Antibody Fv variants against a bacterial EthD domain protein

The target is an EthD domain-containing protein from bacteria, and the sequence used here may be a single domain of it. The site addressed by the binder, an antibody Fv, is mostly helical surface with a short loop alongside.

Target sequence: MVKMTITFKRQEGMSIEAFKAYRRDVHAPLLFAIPEAKLIRRFVVSFPVDAPNWPEPSYDALVEAWFDTAEDMDALFFSENFRTKVDPDHVNFIDLSSVRRMIAEETVVVP

Starting Fv: VH: QVQLVQSGAEVKKPGSSVKVSCKASGGTSIFYFTHWVRQAPGQGLEWIGRILAVFDAINYNQKFKGRATITADKSTSTAYMELSSLRSEDTAVYYCARQDLLSHLSFEYWGQGTLVTVSS VL: QIQLTQSPSSLSASVGDRVTITCSASSSVNLLYWYQQKPGKAPKAWIYYASNLYSGVPSRFSGSGSGTDYTLTISSLQPEDFATYYCQQLSSLPFTFGGGTKVEIK

In silico complex, binder last:
């Protein structure tokens, strides 16, 4: 089991509310319409909440996607469908210079 | 079938403003950007900016440094581009173009163009 | 901003000739499009994702390339292909067009 993690800021000229709605109503349908999306075991998007005693968040979203194997992850993200139907939309709601990725394994510390 | 119809040609004096309209008809999706692109006589295409009216999301080419204002009226499916502090080099055909977000993401539909002439 | 340099800026060729137009990006792009524009008309979407023809585009047109170097080829030039062709990138704001290549029939 591997996890892709991705953090990013929203595109210039977009409110946080517009950003969340865009991802839900435009981008998510594009991703989950391609056949390779069946390789995803779990998909979670996290957005910042108001936490006044903590520093301002350094990104506007955290995406986490789980796959059985690194081969399955690559089969999605390097597919022609992802590269032509999904990835091109990222510039419309993401500041691409802000994107950071980590391919991770999980260690459960507290169940 | 999507159609984009723009407002008519305008002649303006230097220092004034122009506002061009682009009315969309046909189509069923609200998930599209309206882009503004201009073409000076004998010159190439220059991107001015865009609006996604459903989310009021707007981007500008920095070259237009606050001179361009893009707005939309969702009730009439009409986008607007206003260019202020006009100069003679702003003489161009101004196009609106539609980019559907659940398609090939190109500028597939274009208005007929609006000639704006800036002369003294 | 990503600059797109088209070459040549103009060309003149005979009916039946093979024509190649290049588009070079100042940095890598993943979305490259081609448009055809005839005098007095708005541009028409012609090729999407570097190599896919829009519906109604004749099969004598093809596109290729990746990264920074892209081409549009007309395998056998026809009289109706007289137009200016523009490349466009949609990878990074601000979106930019190439300077255009004017194709004239001898």

All structures and effects on binding described here come from computation rather than experiment. Binder residues are marked HC (heavy chain) or LC (light chain) and are numbered sequentially along each chain. Each design is made from, and compared with, the best one so far, called the parent.

The first design carries HC L101D and LC N30D, and it is inferior by the score. In the parent, HC L101 of CDR-H3 rests against target Y22 and V26, while LC N30 only grazes target D87. The variant cannot be placed reliably on the target. Burying a carboxylate against nonpolar side chains is the likelier cost, although the two mutations are not separated here.

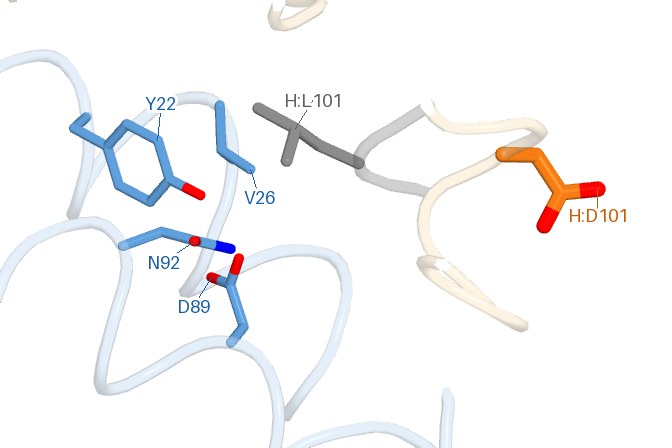
HC L101D near target Y22, V26, D89 and N92, overlaid on the parent's pose, with the old side chain gray, the new one orange and target residues blue. In every panel, a dashed line is a polar contact in that particular model; a bond that most other predictions lack is treated as absent in the text.

With HC N59R and LC F95L, the modelled interface deteriorates sharply. HC N59 normally hydrogen-bonds to the backbone of target E12, and LC F95 lies against target V91. No dependable binding mode emerges for the variant. Arginine may be too long to reproduce the hydrogen bond and leucine may cover the valine less well, so either could be responsible.

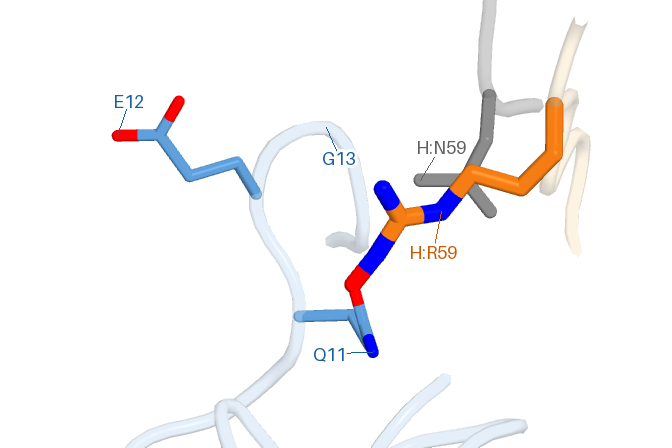
HC N59R beside target Q11, E12 and G13.

LC L31F, in CDR-L1, improves the modelled interface. The leucine contacts target P88, and the phenylalanine keeps that contact while also reaching target R83. A flat ring offers more surface to both a proline ring and the long arm of an arginine, which plausibly explains the gain. This design becomes the parent.

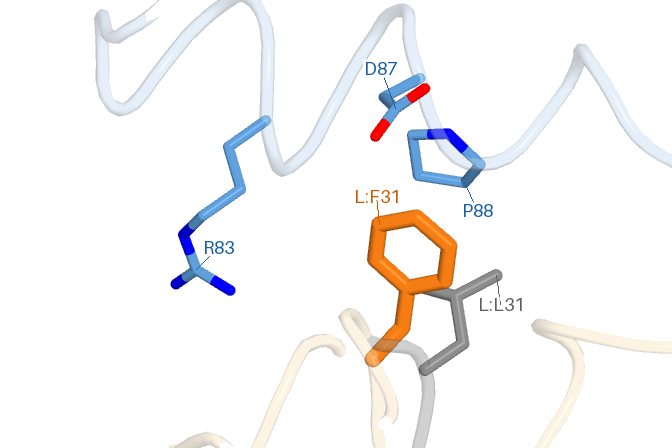
LC L31F with target R83, D87 and P88.

The design with HC L102F is superior by the score. In the parent, this CDR-H3 leucine leans on target L30, whereas phenylalanine spans target V26, P29 and L30. These residues form a nonpolar patch along one face of a helix, and the larger side chain appears to cover it more fully. The mutation is carried forward with LC L31F.

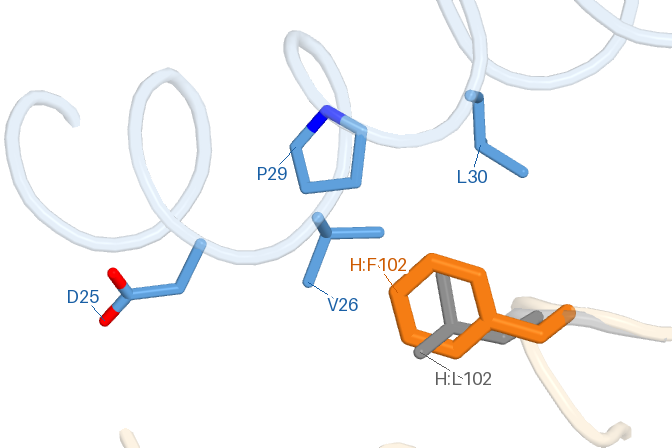
HC L102F with target D25, V26, P29 and L30.

One position earlier, HC L101Y makes the modelled interface deteriorate greatly. The leucine's contacts with target Y22 and V26 give way to an uncertain placement of the Fv. There may be too little room here for a rigid ring, or no partner for its hydroxyl.

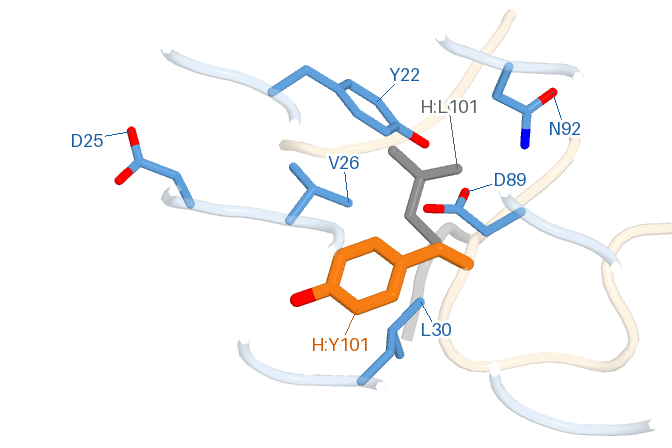
HC L101Y among target Y22, D25, V26, L30, D89 and N92.

HC R50L, in CDR-H2, is far inferior by the score. The arginine donates a hydrogen bond to target N92, and with leucine the model finds no convincing arrangement of the complex. Leucine is shorter and has no side-chain donor, so it probably leaves the target's amide short of a polar partner.

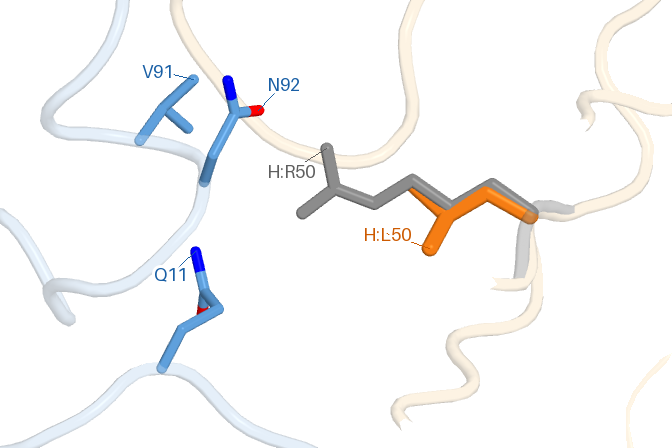
HC R50L overlaid on the parent's pose, with target Q11, V91 and N92.

HC L105S leaves the score essentially unchanged. The leucine sits against target P88 and D89, while serine makes no lasting contact. Elsewhere, HC R50 gains a hydrogen bond to the backbone of target V91, and HC F55 loses touch with target A18. Either the leucine contributes little or the new bond offsets its loss. The parent is retained.

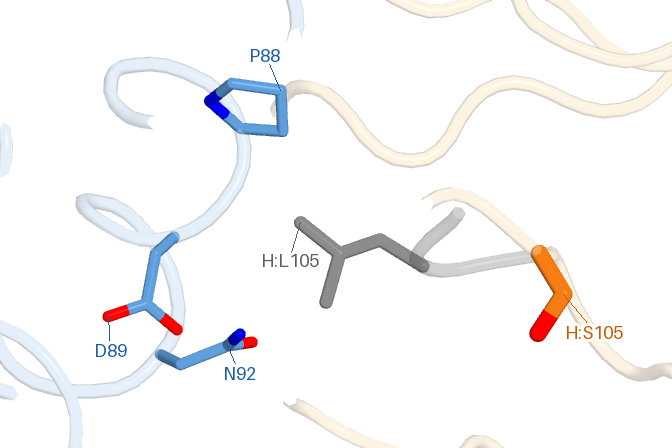
HC L105S near target P88, D89 and N92.

The modelled interface deteriorates markedly with LC L90F/S91F, in CDR-L3. LC L90 only brushes target V91, and its replacement brushes target P88, V91 and N92. LC position 91 stays in faint contact with target V91 and L96, and HC R50 gains a hydrogen bond to the backbone of target V91. These contacts do not explain the loss, though two adjacent rings could crowd the loop.

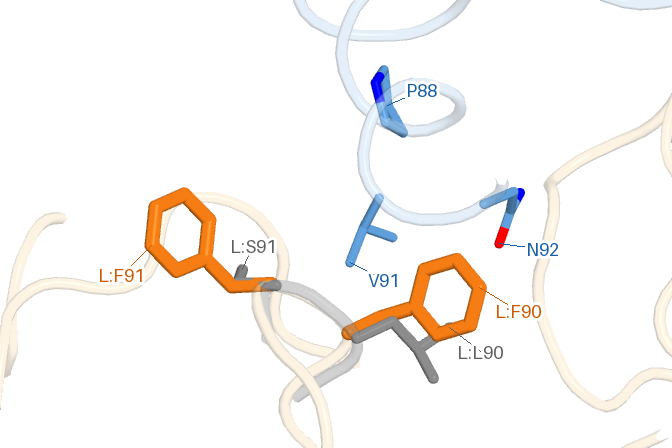
LC L90F/S91F with target P88, V91 and N92.

HC F55D gives a design that is much inferior by the score. In the parent, this CDR-H2 ring covers target A18, A21 and Y22, and without it the Fv has no well-defined position. Two alanines and a tyrosine make a largely nonpolar surface, and a small, charged aspartate would be expected to shed water there with little in return.

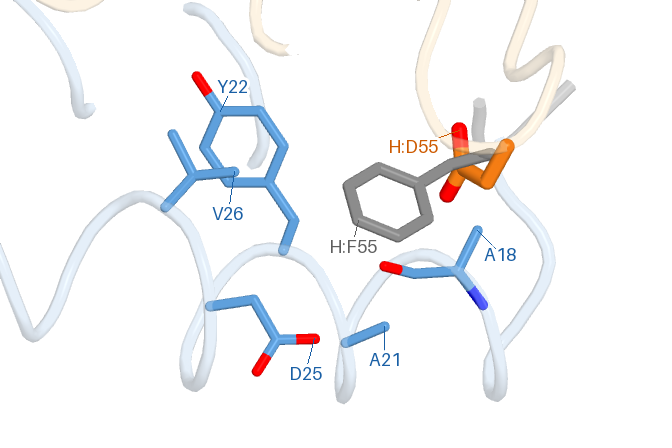
HC F55D with target A18, A21, Y22, D25 and V26.

With LC L93N, the modelled interface deteriorates steeply. The leucine lies along target Q11, whereas asparagine holds no consistent contact. Although glutamine is polar at its tip, its methylene groups can pack against a nonpolar neighbor, and the loss suggests that such packing matters here.

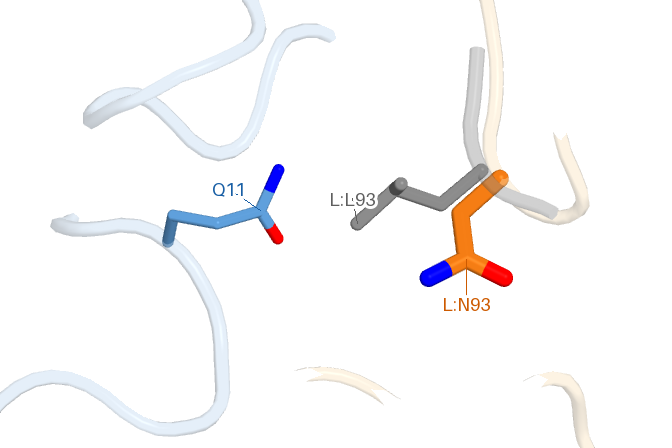
LC L93N beside target Q11.

HC D56T scores about level with the parent. Aspartate and threonine both only skim target G13, and the neighboring HC F55 adds a contact with target D25. The negative charge seems dispensable at this peripheral position. The mutation is not kept.

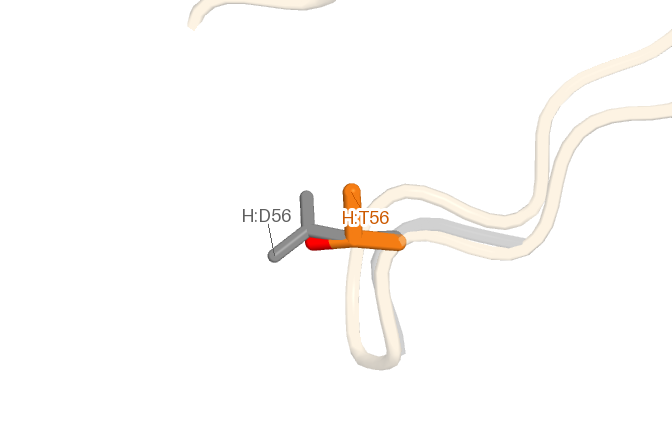
HC D56T, with no target residue close enough to be drawn.

Combining HC F102L with LC N30G is far inferior by the score. Back as leucine, HC position 102 keeps target L30 but gives up target V26 and P29. The glycine loses only the marginal contact of LC N30 with target D87. Since phenylalanine at HC 102 helps as a single mutation, its removal is the likelier cause.

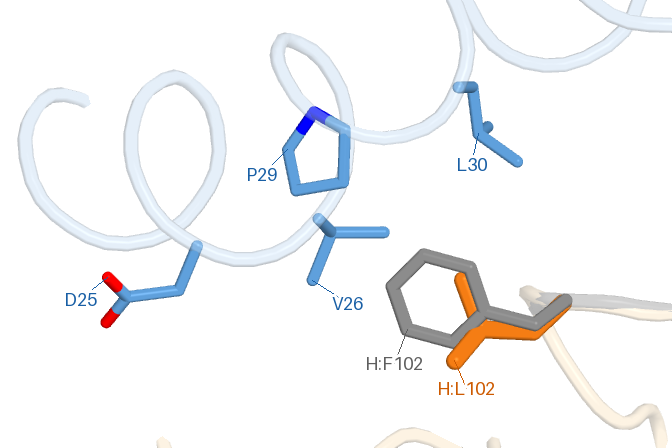
HC F102L with target D25, V26, P29 and L30.

LC N30G alone makes no appreciable difference to the score, and the parent stays. A glancing contact with target D87 is exchanged for an equally light one with target R83. The asparagine thus appears to add little, which supports attributing the previous loss mainly to HC F102L.

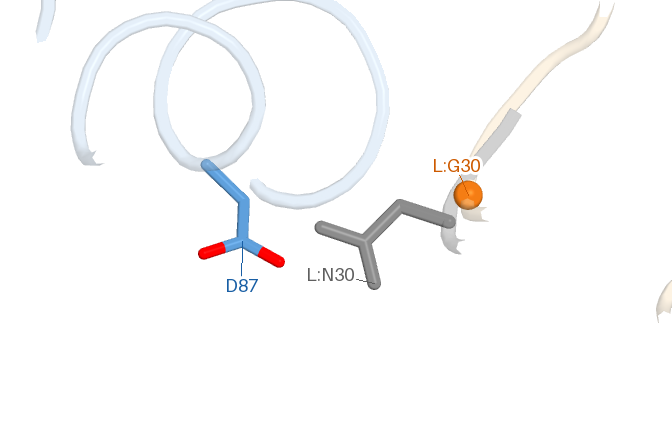
LC N30G near target D87.

With HC L105T, the modelled interface holds about steady. Threonine just reaches target P88, where leucine lies against both P88 and D89. As with serine, HC R50 gains a hydrogen bond to the backbone of target V91 and HC F55 loses target A18. Two small polar replacements are tolerated, so a large nonpolar side chain seems optional here. The parent is again retained.

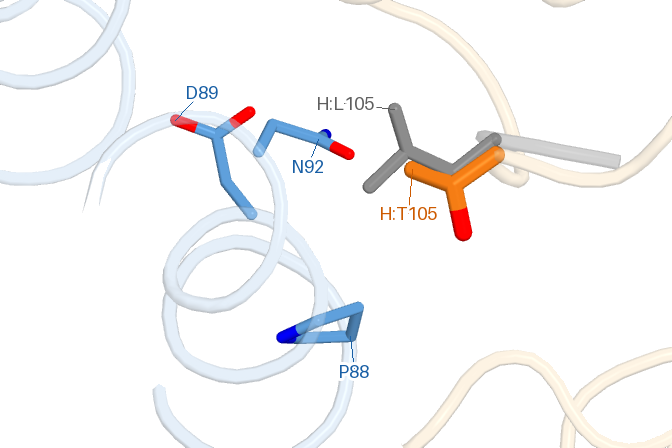
HC L105T near target P88, D89 and N92.

HC D56H together with LC L32V improves the modelled interface. Histidine, like aspartate, only grazes target G13, and neither residue at LC 32 has a stable target contact. Next door, LC F31 loses its contact with target P88. The contacts do not account for the gain, and neither mutation can be credited alone. Both pass into the new parent.

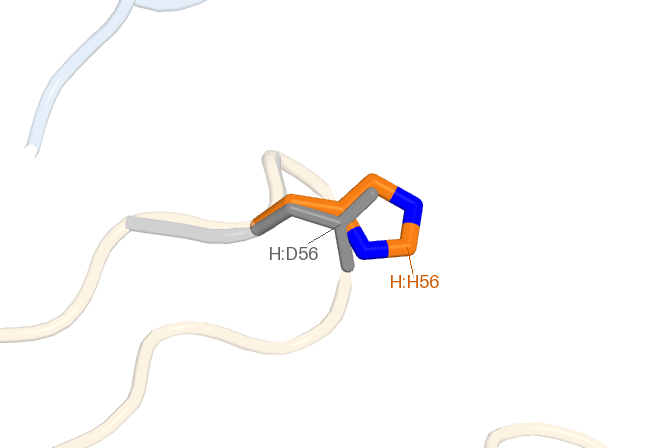
HC D56H, with no target residue near enough to appear.

HC I58S/L101F is greatly inferior by the score. In the parent, HC I58 forms a backbone-to-backbone hydrogen bond with target G13, and HC L101 meets target Y22 and V26. The variant's placement is unreliable. Serine could in principle keep a backbone bond, so suspicion falls on the ring at HC 101, in line with the tyrosine result, but a contribution from HC I58S cannot be excluded.

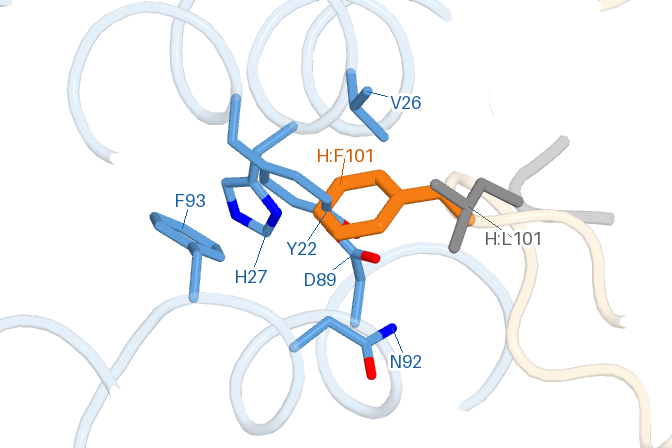
HC L101F overlaid on the parent's pose, with target Y22, V26, H27, D89, N92 and F93.

LC L90Y is roughly equal to the parent by the score and is not carried forward. Where leucine scarcely reaches target V91, tyrosine presses against target V91 and N92 and hydrogen-bonds to the latter. Meanwhile, LC F31 regains target P88 but loses target R83 and T84. The gains and losses may cancel, so a new hydrogen bond need not mean a better design.

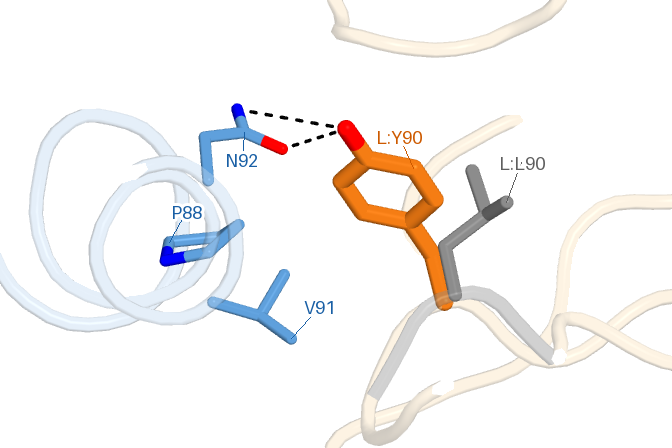
LC L90Y with target P88, V91 and N92.

The best design overall carries HC D56H/L102F and LC L31F/L32V. It is far superior to the start by the score, and its interface is predicted with confidence. Its model also includes a salt bridge between framework residue HC K65 and target E12.

Final Fv: VH: QVQLVQSGAEVKKPGSSVKVSCKASGGTSIFYFTHWVRQAPGQGLEWIGRILAVFHAINYNQKFKGRATITADKSTSTAYMELSSLRSEDTAVYYCARQDLFSHLSFEYWGQGTLVTVSS VL: QIQLTQSPSSLSASVGDRVTITCSASSSVNFVYWYQQKPGKAPKAWIYYASNLYSGVPSRFSGSGSGTDYTLTISSLQPEDFATYYCQQLSSLPFTFGGGTKVEIK

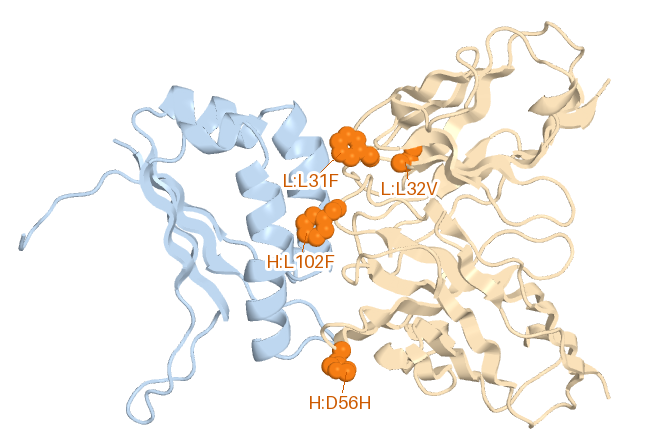
The whole final complex, with the target pale blue, the binder pale orange and the side chains that differ from the start as orange spheres.

The predictions favor a binder that covers the target's helical surface from A18 to L30 with well-fitted nonpolar side chains: phenylalanine at HC 55 over target A18, A21 and Y22, leucine at HC 101 against target Y22 and V26, and phenylalanine at HC 102 across target V26, P29 and L30. On the light chain, they favor phenylalanine at LC 31 near target R83 and leucine at LC 93 along target Q11. The best-supported polar contact is from arginine at HC 50 to target N92. HC N59 and LC F95 appear worth preserving, and HC H56 and LC V32 worth including, although each pair is tested only jointly.

The predictions disfavor a charge at HC 55, a short polar residue at LC 93, leucine at HC 50 and paired phenylalanines at LC 90 and 91. Added bulk has to suit its position: a ring helps at HC 102, yet every design that replaces the adjacent HC L101, whether with an aromatic residue or an acid, is inferior by the score. HC 105 tolerates small polar residues and LC 30 tolerates glycine, so these positions offer room for change at little predicted cost to binding.